# Designing a minibinder for a universal stress protein

The target is a universal stress protein from Betaproteobacteria, or possibly one domain of it.

Target sequence: MYQRILVPVDGSATSALGLKEACQLARLTHASLRLIHVIDELSFAMALQPGGHDAGPLLDMLRQNGTEILQTALATAREQEIKADSVLYESLDKTVAQRVLAEAEEWKADLIVIGTHGRRGVRRLMLGSSAEEVLRSAAIPVLLVHGPQGAP

The starting binder has 89 residues: QDPEGRTYYLFFKDKAVVFDLPSPEEVRVTFYEARINDKGEVDFEPISEPLIFPKTSPPYRELVRALLKLFFKYTKEDAEKALDELDAQ

Modelled complex:
């Protein structure tokens, strides 16, 4: 059975952990990956509150950075001979998690893979806000890959 | 061997399968009910006793087997074919 695996990436070591594991799973299942990066323009626009700054050049830098994040992630998949493509979203009206969930539905993903380094307790896992929102609303399985604190 | 002590949480609705390494020689698979509480934390309640495998079984082999059978509805035959391809790597 062939599967579609959606992998959010943001350039961090945490997201690279998720991508690495998604590639191994794709090799074993012959799945294809879609790599997604979401630019959270609303949070940036709010941070540029008054002072008369033109946000255009900053947004262009964010777009270039997002493109570079996806190119690096695609290179990782290519090195392992995994079929992958990518999408870049600029979102003013949805949270990062909401965009990821929408893409999973639109692309008909079978699995979402997310790297995390949240704190663990006895029978308890703390989540970041985006991972929490994904888990609360996902209609498909979600694989969280937890690495040790401070792992690159 | 995974020197970094990774843990894998496979979630679907109110269920979770957790894979970890309780010792250098073992892989553990535990099935839970999973709920996100008001603080944004996942609370786990065991459904059954943990399953423990020797590390000579690759951790990916057991993860793939669980994914294929429980969540992707592979037949036993198809799951074994996929696992045999792992050995060819």
């Amino acid at each position: 059975m062939y599967q579609r695996i959606l992998v959010p990436v943001d350039g961090s070591a945490t997201s690279a952990l998720g991508l690495k594991e998604a590639c191994q799973l794709a090799r074993l299942t012959h799945a294809s990956l879609r790599l997604i990066h979401v630019i959270d323009e609303l949070s940036f626009a709010m941070a540029l509150q008054p002072g008369g700054h033109d946000a255009g050049p900053l947004l262009d830098m964010l777009r270039q950075n997002g493109t570079e994040i996806l190119q690096t992630a695609l290179a990782t998949a290519r090195e392992q001979e995994i079929k992958a493509d990518s999408v870049l979203y600029e979102s003013l009206d949805k949270t990062v998690a909401q965009r990821v969930l929408a893409e999973a539905e639109e692309w008909k993903a079978d699995l979402i893979v997310i790297g995390t380094h949240g704190r663990r307790g006895v029978r308890r896992l703390m989540l970041g806000s985006s991972a929490e929102e994904v888990l609360r609303s996902a209609a498909i399985p979600v694989l969280l890959v937890h690495g040790p604190q401070g792992a690159p | 061997q995974d020197p970094e002590g990774r843990t894998y949480y496979l979630f679907f609705k109110d269920k979770a399968v957790v894979f970890d390494l309780p010792s250098p020689e073992e892989v553990r698979v535990t099935f839970y009910e999973a709920r996100i509480n008001d603080k944004g934390e996942v609370d786990f309640e065991p459904i059954s006793e943990p399953l423990i495998f020797p590390k000579t079984s690759p951790p990916y082999r057991e993860l793939v087997r669980a994914l294929l059978k429980l969540f992707f509805k592979y037949t036993k035959e198809d799951a074994e074919k996929a696992l045999d391809e792992l050995d060819a790597q």

The site centers on two target segments, V142–H146 and R123–L127, which pair through backbone hydrogen bonds with the binder's first and fourth strands. On one side lies a helical face bearing target E21, L25 and L28, and on the other a helix bearing L135 and R136. Every structure and outcome here is computed, and none is measured.

Substitutions are always in the binder. Each mutant is made from the reference, the best design so far, and its substitutions are kept only if it is predicted to do better.

## The periphery and the fourth strand

R65→L replaces a loop arginine that has no steady contact with the target. Relative to the reference, it makes an equivalent predicted binder. The leucine finds no partner either, so neither charge nor hydrophobicity seems to count here in this design.

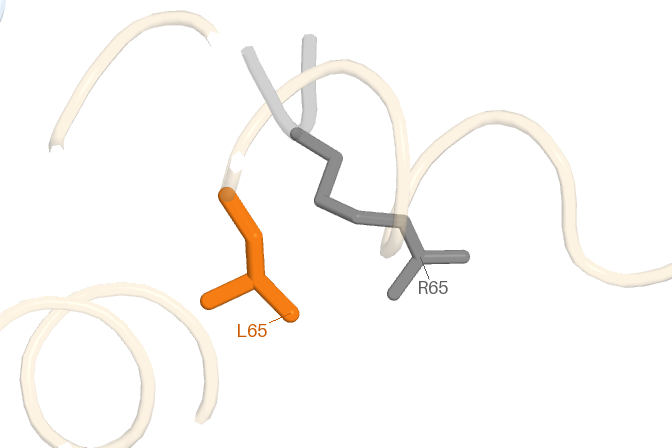
R65→L, with the old side chain gray and the new one orange; target residues, blue in these close-ups, are too distant to appear. In every panel, a dashed line is a polar contact in that particular model; the text counts only contacts that most of the models share.

E4→T removes a charge that only grazes target P148. With this substitution, predicted binding holds steady. Threonine is just as marginal, and a new contact between binder F72 and target Y2 brings no evident gain.

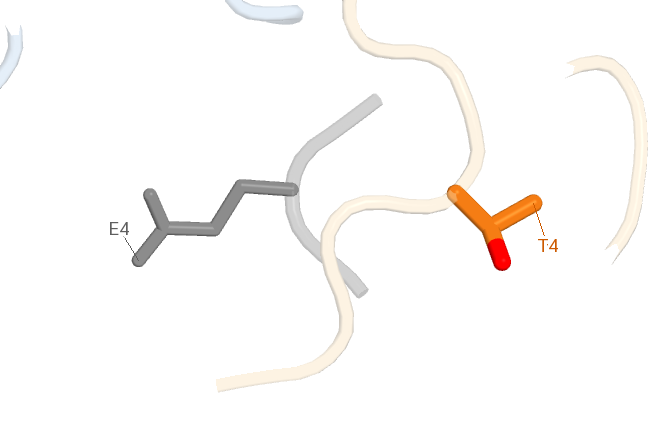
E4→T, with the old binder laid onto the new pose and no target residue in range.

F44→L alters a residue that rests against target R123, R124 and L125 and forms a backbone hydrogen bond with R123. If tested, it should come out level with the reference. Leucine keeps the bond and the packing against R123, suggesting that the ring's wider reach is dispensable.

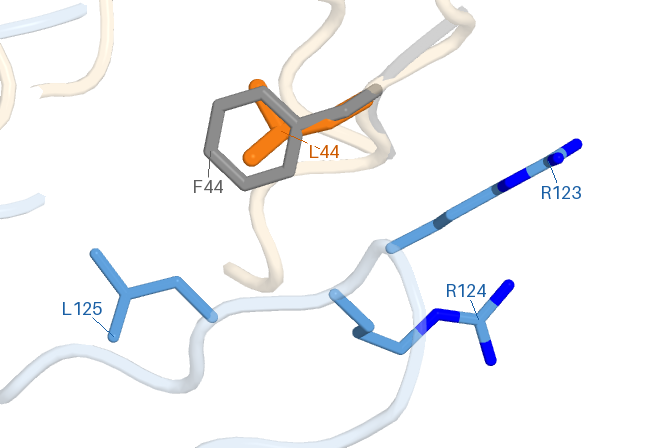
F44→L beside target R123, R124 and L125.

L10→M/F44→E/L67→W changes that phenylalanine again, along with leucines that touch target L143 and L25, respectively. The mutant is predicted to be a far poorer binder, and no reliable complex emerges. A charge beside L125 or crowding by tryptophan could be responsible, but the three effects cannot be separated.

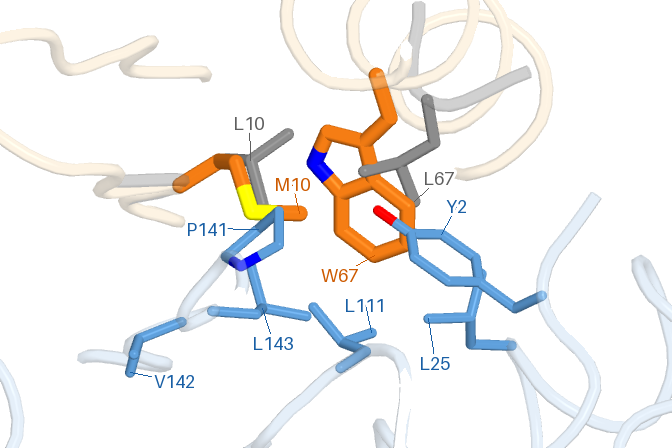
L10→M and L67→W near target L25, L111, P141 and L143.

E4→D shortens the glutamate at the fringe of target P148. Predicted binding is unchanged. Aspartate also just brushes the proline, and together with the threonine result this suggests that position 4 contributes little.

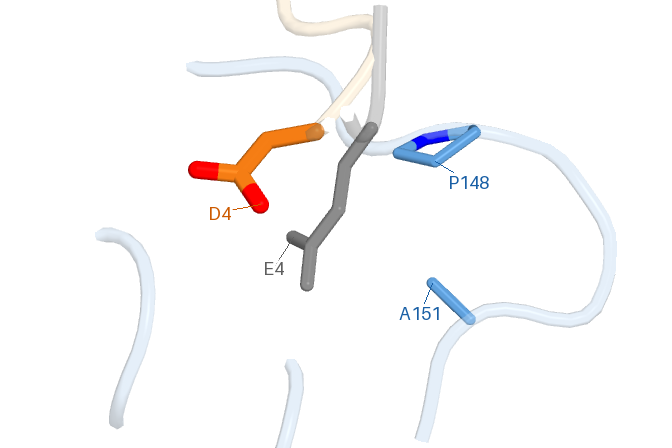
E4→D near target P148 and A151.

In E41→D/V42→S/Y74→K, the original glutamate forms a salt bridge with target R124 and touches M126. The valine pairs with the backbone of target L125 and contacts L127, while the tyrosine meets M1. This mutant should fall far behind the reference. Its placement on the target is uncertain. A shorter acid may reach R124 poorly, and serine offers less nonpolar surface and favors strands less than valine, though neither is tested alone.

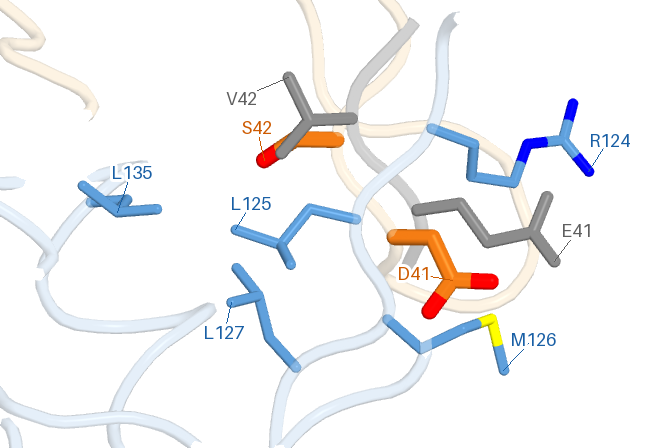
V42→S and E41→D along target R124, L125, M126 and L127.

## The first strand and its surroundings

F11→K/Y60→L/Y74→G removes three aromatic residues. F11 lies against target L135 and L144, Y60 hydrogen-bonds to E21 and touches Q24, and Y74 contacts M1. The result is a poorer predicted binder. Lysine keeps the backbone bond to target V142, still touches L135 and bonds to its backbone, but loses L144. The other two positions disengage, and binder T7 loses its bond to target R120. New contacts from binder V42 to the target's E132–R136 helix apparently fail to make up for these losses.

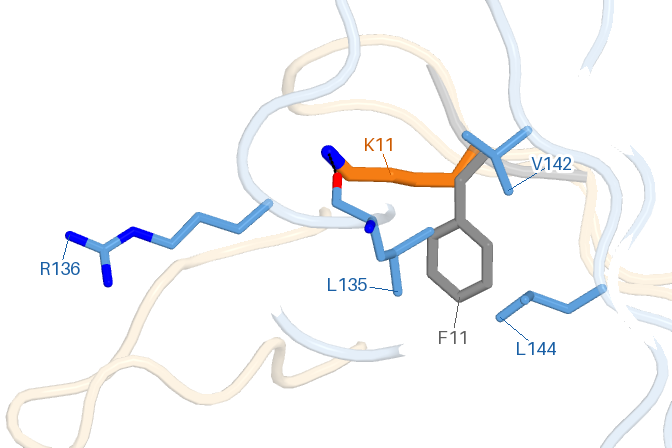
F11→K among target L135, R136, V142 and L144.

T7→I/D20→E/S57→P replaces a threonine that packs against and hydrogen-bonds to target R120, an aspartate barely reaching the same arginine, and a loop serine with no steady partner. Predicted binding improves, and this mutant becomes the reference. Isoleucine gives up the bond to R120 but retains the packing and the backbone bond to target H146. E20 remains marginal, and P57 makes no lasting contact. Isoleucine may favor the strand and proline may stiffen the loop, but the contacts do not explain the gain or single out one substitution.

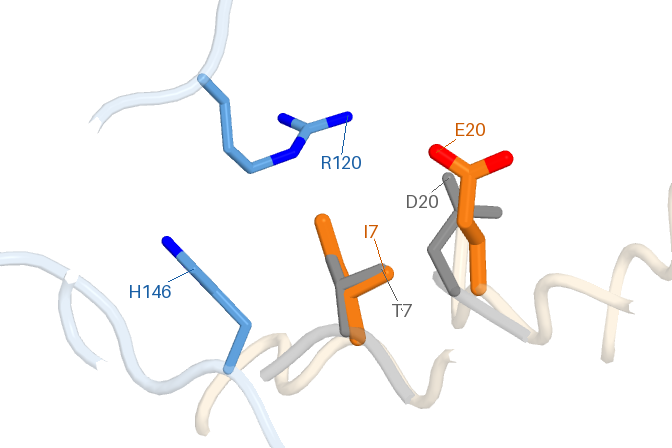
T7→I and D20→E near target R120 and H146.

F11→D/G40→A/Q89→E changes the phenylalanine on target L135 and L144, a glycine paired with the backbone of L127, and a terminal glutamine that hydrogen-bonds to H30. If tested, it should trail the reference by a wide margin. No dependable pose is found. Both mutants with a charge at position 11 fare badly, as expected of a site between leucines, but both carry other substitutions.

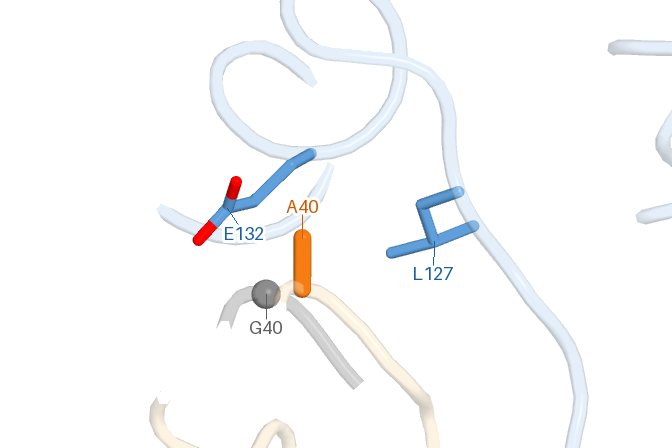
G40→A near target L127 and E132.

In R6→K/L10→N/L68→M, the arginine forms a salt bridge with target E21 and rests on L17 and V145, close to the like charge of K20. L10 contacts target L143, and L68 skims M1. The mutant is predicted to be a much poorer binder, with no well-defined complex. Lysine preserves the charge, so polar asparagine against L143 is a plausible culprit, although it is not isolated.

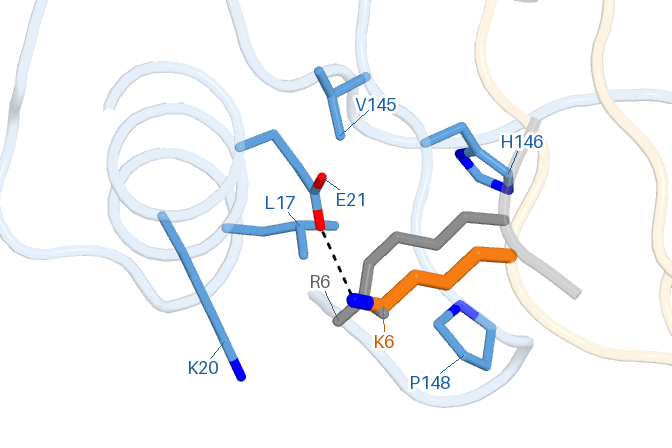
R6→K near target L17, K20, E21 and V145.

Y8→V replaces a tyrosine that hydrogen-bonds to target E21 and lies against both E21 and V145. Predicted binding weakens. Valine touches target L143 instead, and binder R6 loses contact with L17. The position probably needs tyrosine's length and hydroxyl to connect the strand to the target's helix.

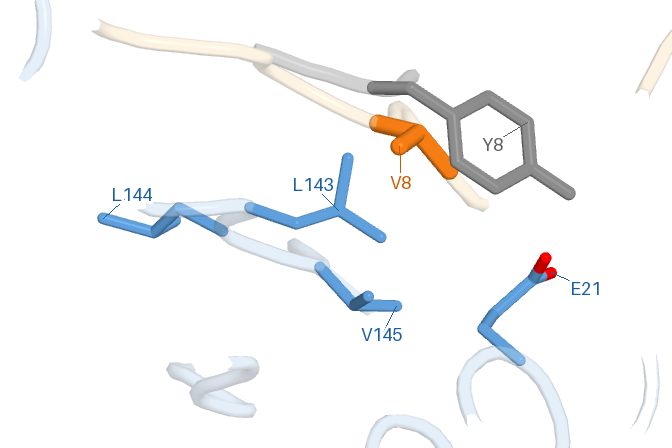
Y8→V among target E21, L143, L144 and V145.

Y9→W enlarges a residue that contacts target L125, L144 and H146, hydrogen-bonds to R120 and pairs with the backbone of L144. It should come out far behind the reference. This single substitution leaves no credible pose. Tryptophan lacks the hydroxyl and is probably too bulky for the space between the two target segments.

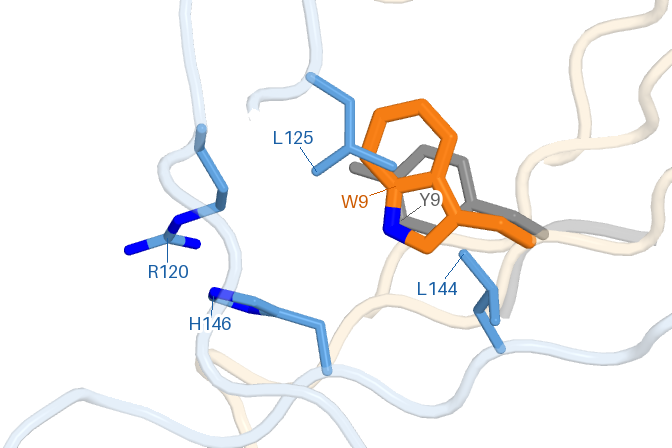
Y9→W among target R120, L125, L144 and H146.

## The flanks and the helical face

P46→Q replaces a proline resting on target R123. The mutant is predicted to bind about as well as the reference. Glutamine lets go of R123, while binder L67 and F72 pick up target L25 and Q3. The proline's contact is either minor or offset by these gains.

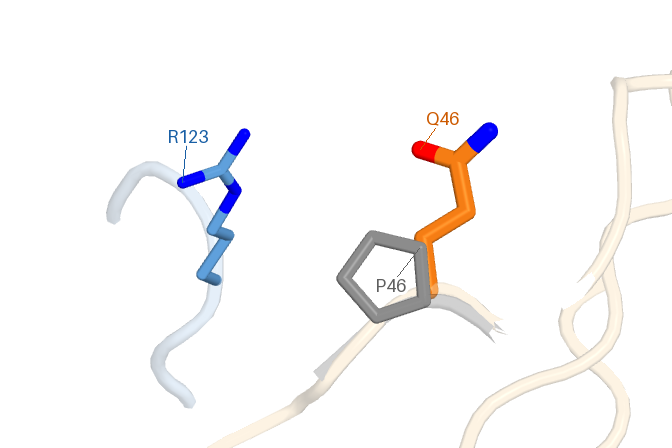
P46→Q beside target R123.

R61→A trims a loop arginine that has no steady target partner. Predicted binding improves greatly, and the mutant becomes the reference. Alanine makes no lasting contact itself, but binder L63 now packs against target L25 and L28, and L67 against L25. The benefit seems indirect: removing a long, charged side chain may let the loop settle its leucines onto the helix.

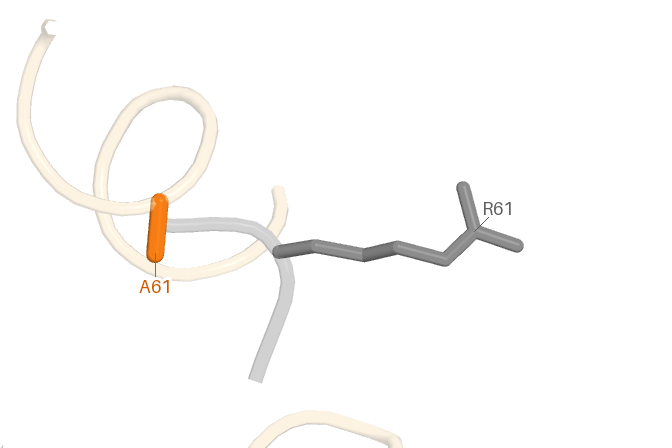
R61→A, with the old binder laid onto the new pose and no target residue in range.

F72→E puts a charge in place of a phenylalanine that, in this reference, has no steady target contact. If tested, it should come out behind. Glutamate barely reaches target M1, and binder L68 engages Y2, but L63 and L67 lose their hold on L25 and L28. The phenylalanine may help maintain the loop's arrangement.

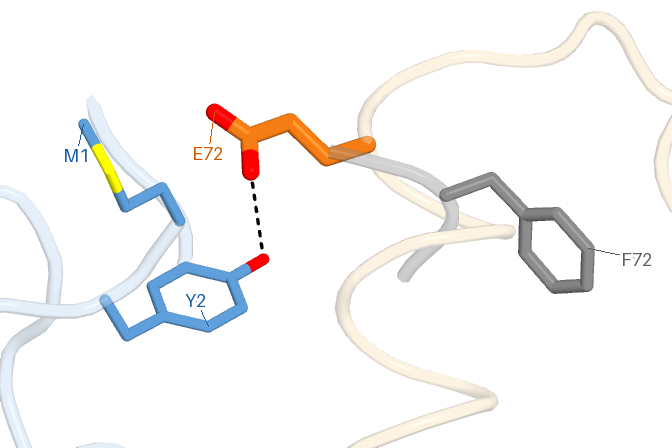
F72→E near target M1 and Y2.

R65→L now returns in the current reference, where the arginine still lacks a steady partner. This time it makes a far poorer predicted binder. L65 packs against target L28 and T29, while L63 and L67 lose their contacts with L25 and L28. The new leucine apparently favors a competing loop arrangement. That would explain why it was harmless in the starting design, which lacked the L63 contacts.

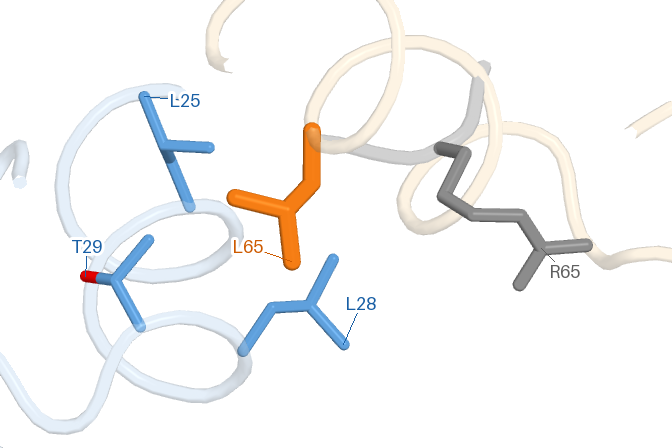
R65→L near target L25, L28 and T29.

F12→Y adds a hydroxyl to a ring lying on target I140 and P141. Predicted binding stays about the same. Tyrosine keeps both contacts, although binder Y74 loses I140. Either ring seems able to cover this patch.

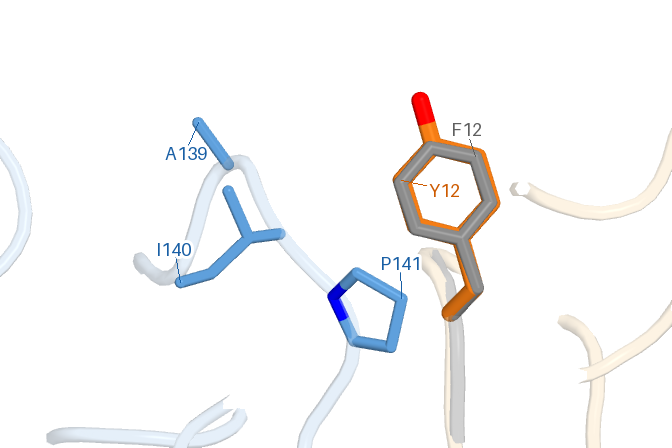
F12→Y beside target A139, I140 and P141.

V42→I/F44→P/A66→R alters the residues paired with the backbone of target L125 and R123, plus an alanine just touching L25 and T29. The mutant should fall well behind the reference. The pose shifts, and I42 keeps its backbone bond but packs on L125 instead of L127. P44 and R66 make no steady contact, and binder I7, Y9 and E20 lose interactions with target R120, despite gains elsewhere at L28 and Y2. Proline has no amide hydrogen and may disrupt the pairing that leucine preserved, though its effect is not isolated.

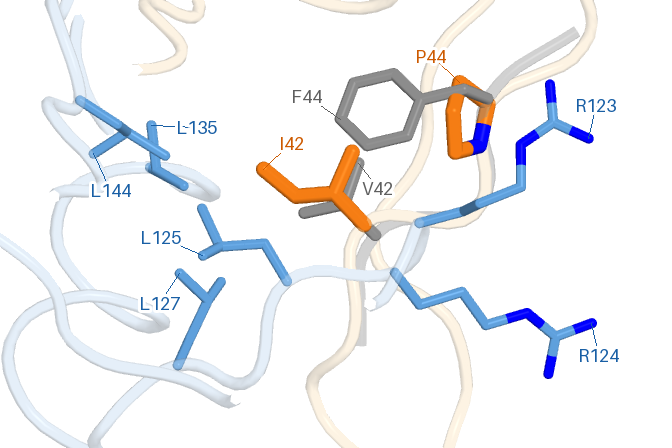
V42→I and F44→P near target R123, R124, L125 and L127.

## What the target asks of a binder

The best design carries T7→I/D20→E/S57→P/R61→A and is predicted to bind far better than the starting design, with a confidently modeled interface.

Final sequence: QDPEGRIYYLFFKDKAVVFELPSPEEVRVTFYEARINDKGEVDFEPISEPLIFPKTPPPYAELVRALLKLFFKYTKEDAEKALDELDAQ

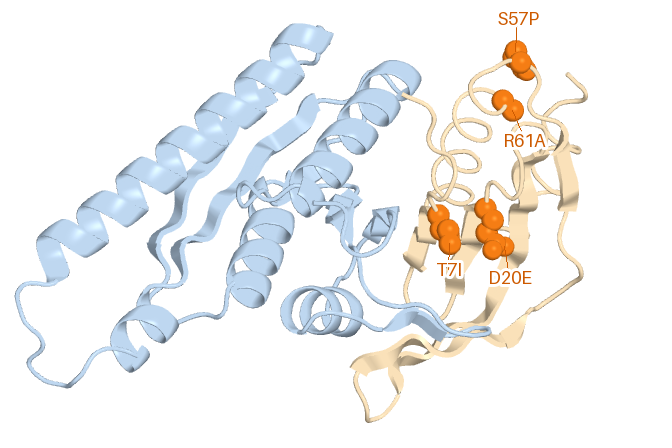
The final complex, with the target pale blue, the binder pale orange and the substituted side chains as orange spheres.

The predictions favor a first strand paired with target V142–H146. Tyrosines at binder positions 8 and 9 combine packing with hydrogen bonds to target E21 and R120, and neither valine at 8 nor tryptophan at 9 is an adequate replacement. Nonpolar side chains appear best at 10 and 11, against target L143, L135 and L144, though that evidence comes from combined substitutions. Position 12 accepts phenylalanine or tyrosine.

The fourth strand should stay paired with target R123–L127, with phenylalanine or leucine at 44 and probably not proline. In the final model, binder E41 and D43 form salt bridges with target R124, as E20 does with R120 and R6 with E21.

On the helical face, the predictions favor binder L63 and L67 against target L25 and L28, supported by alanine at 61. Leucine at 65 and glutamate at 72 are best avoided there: even residues with no steady target contact can influence how their neighbors pack.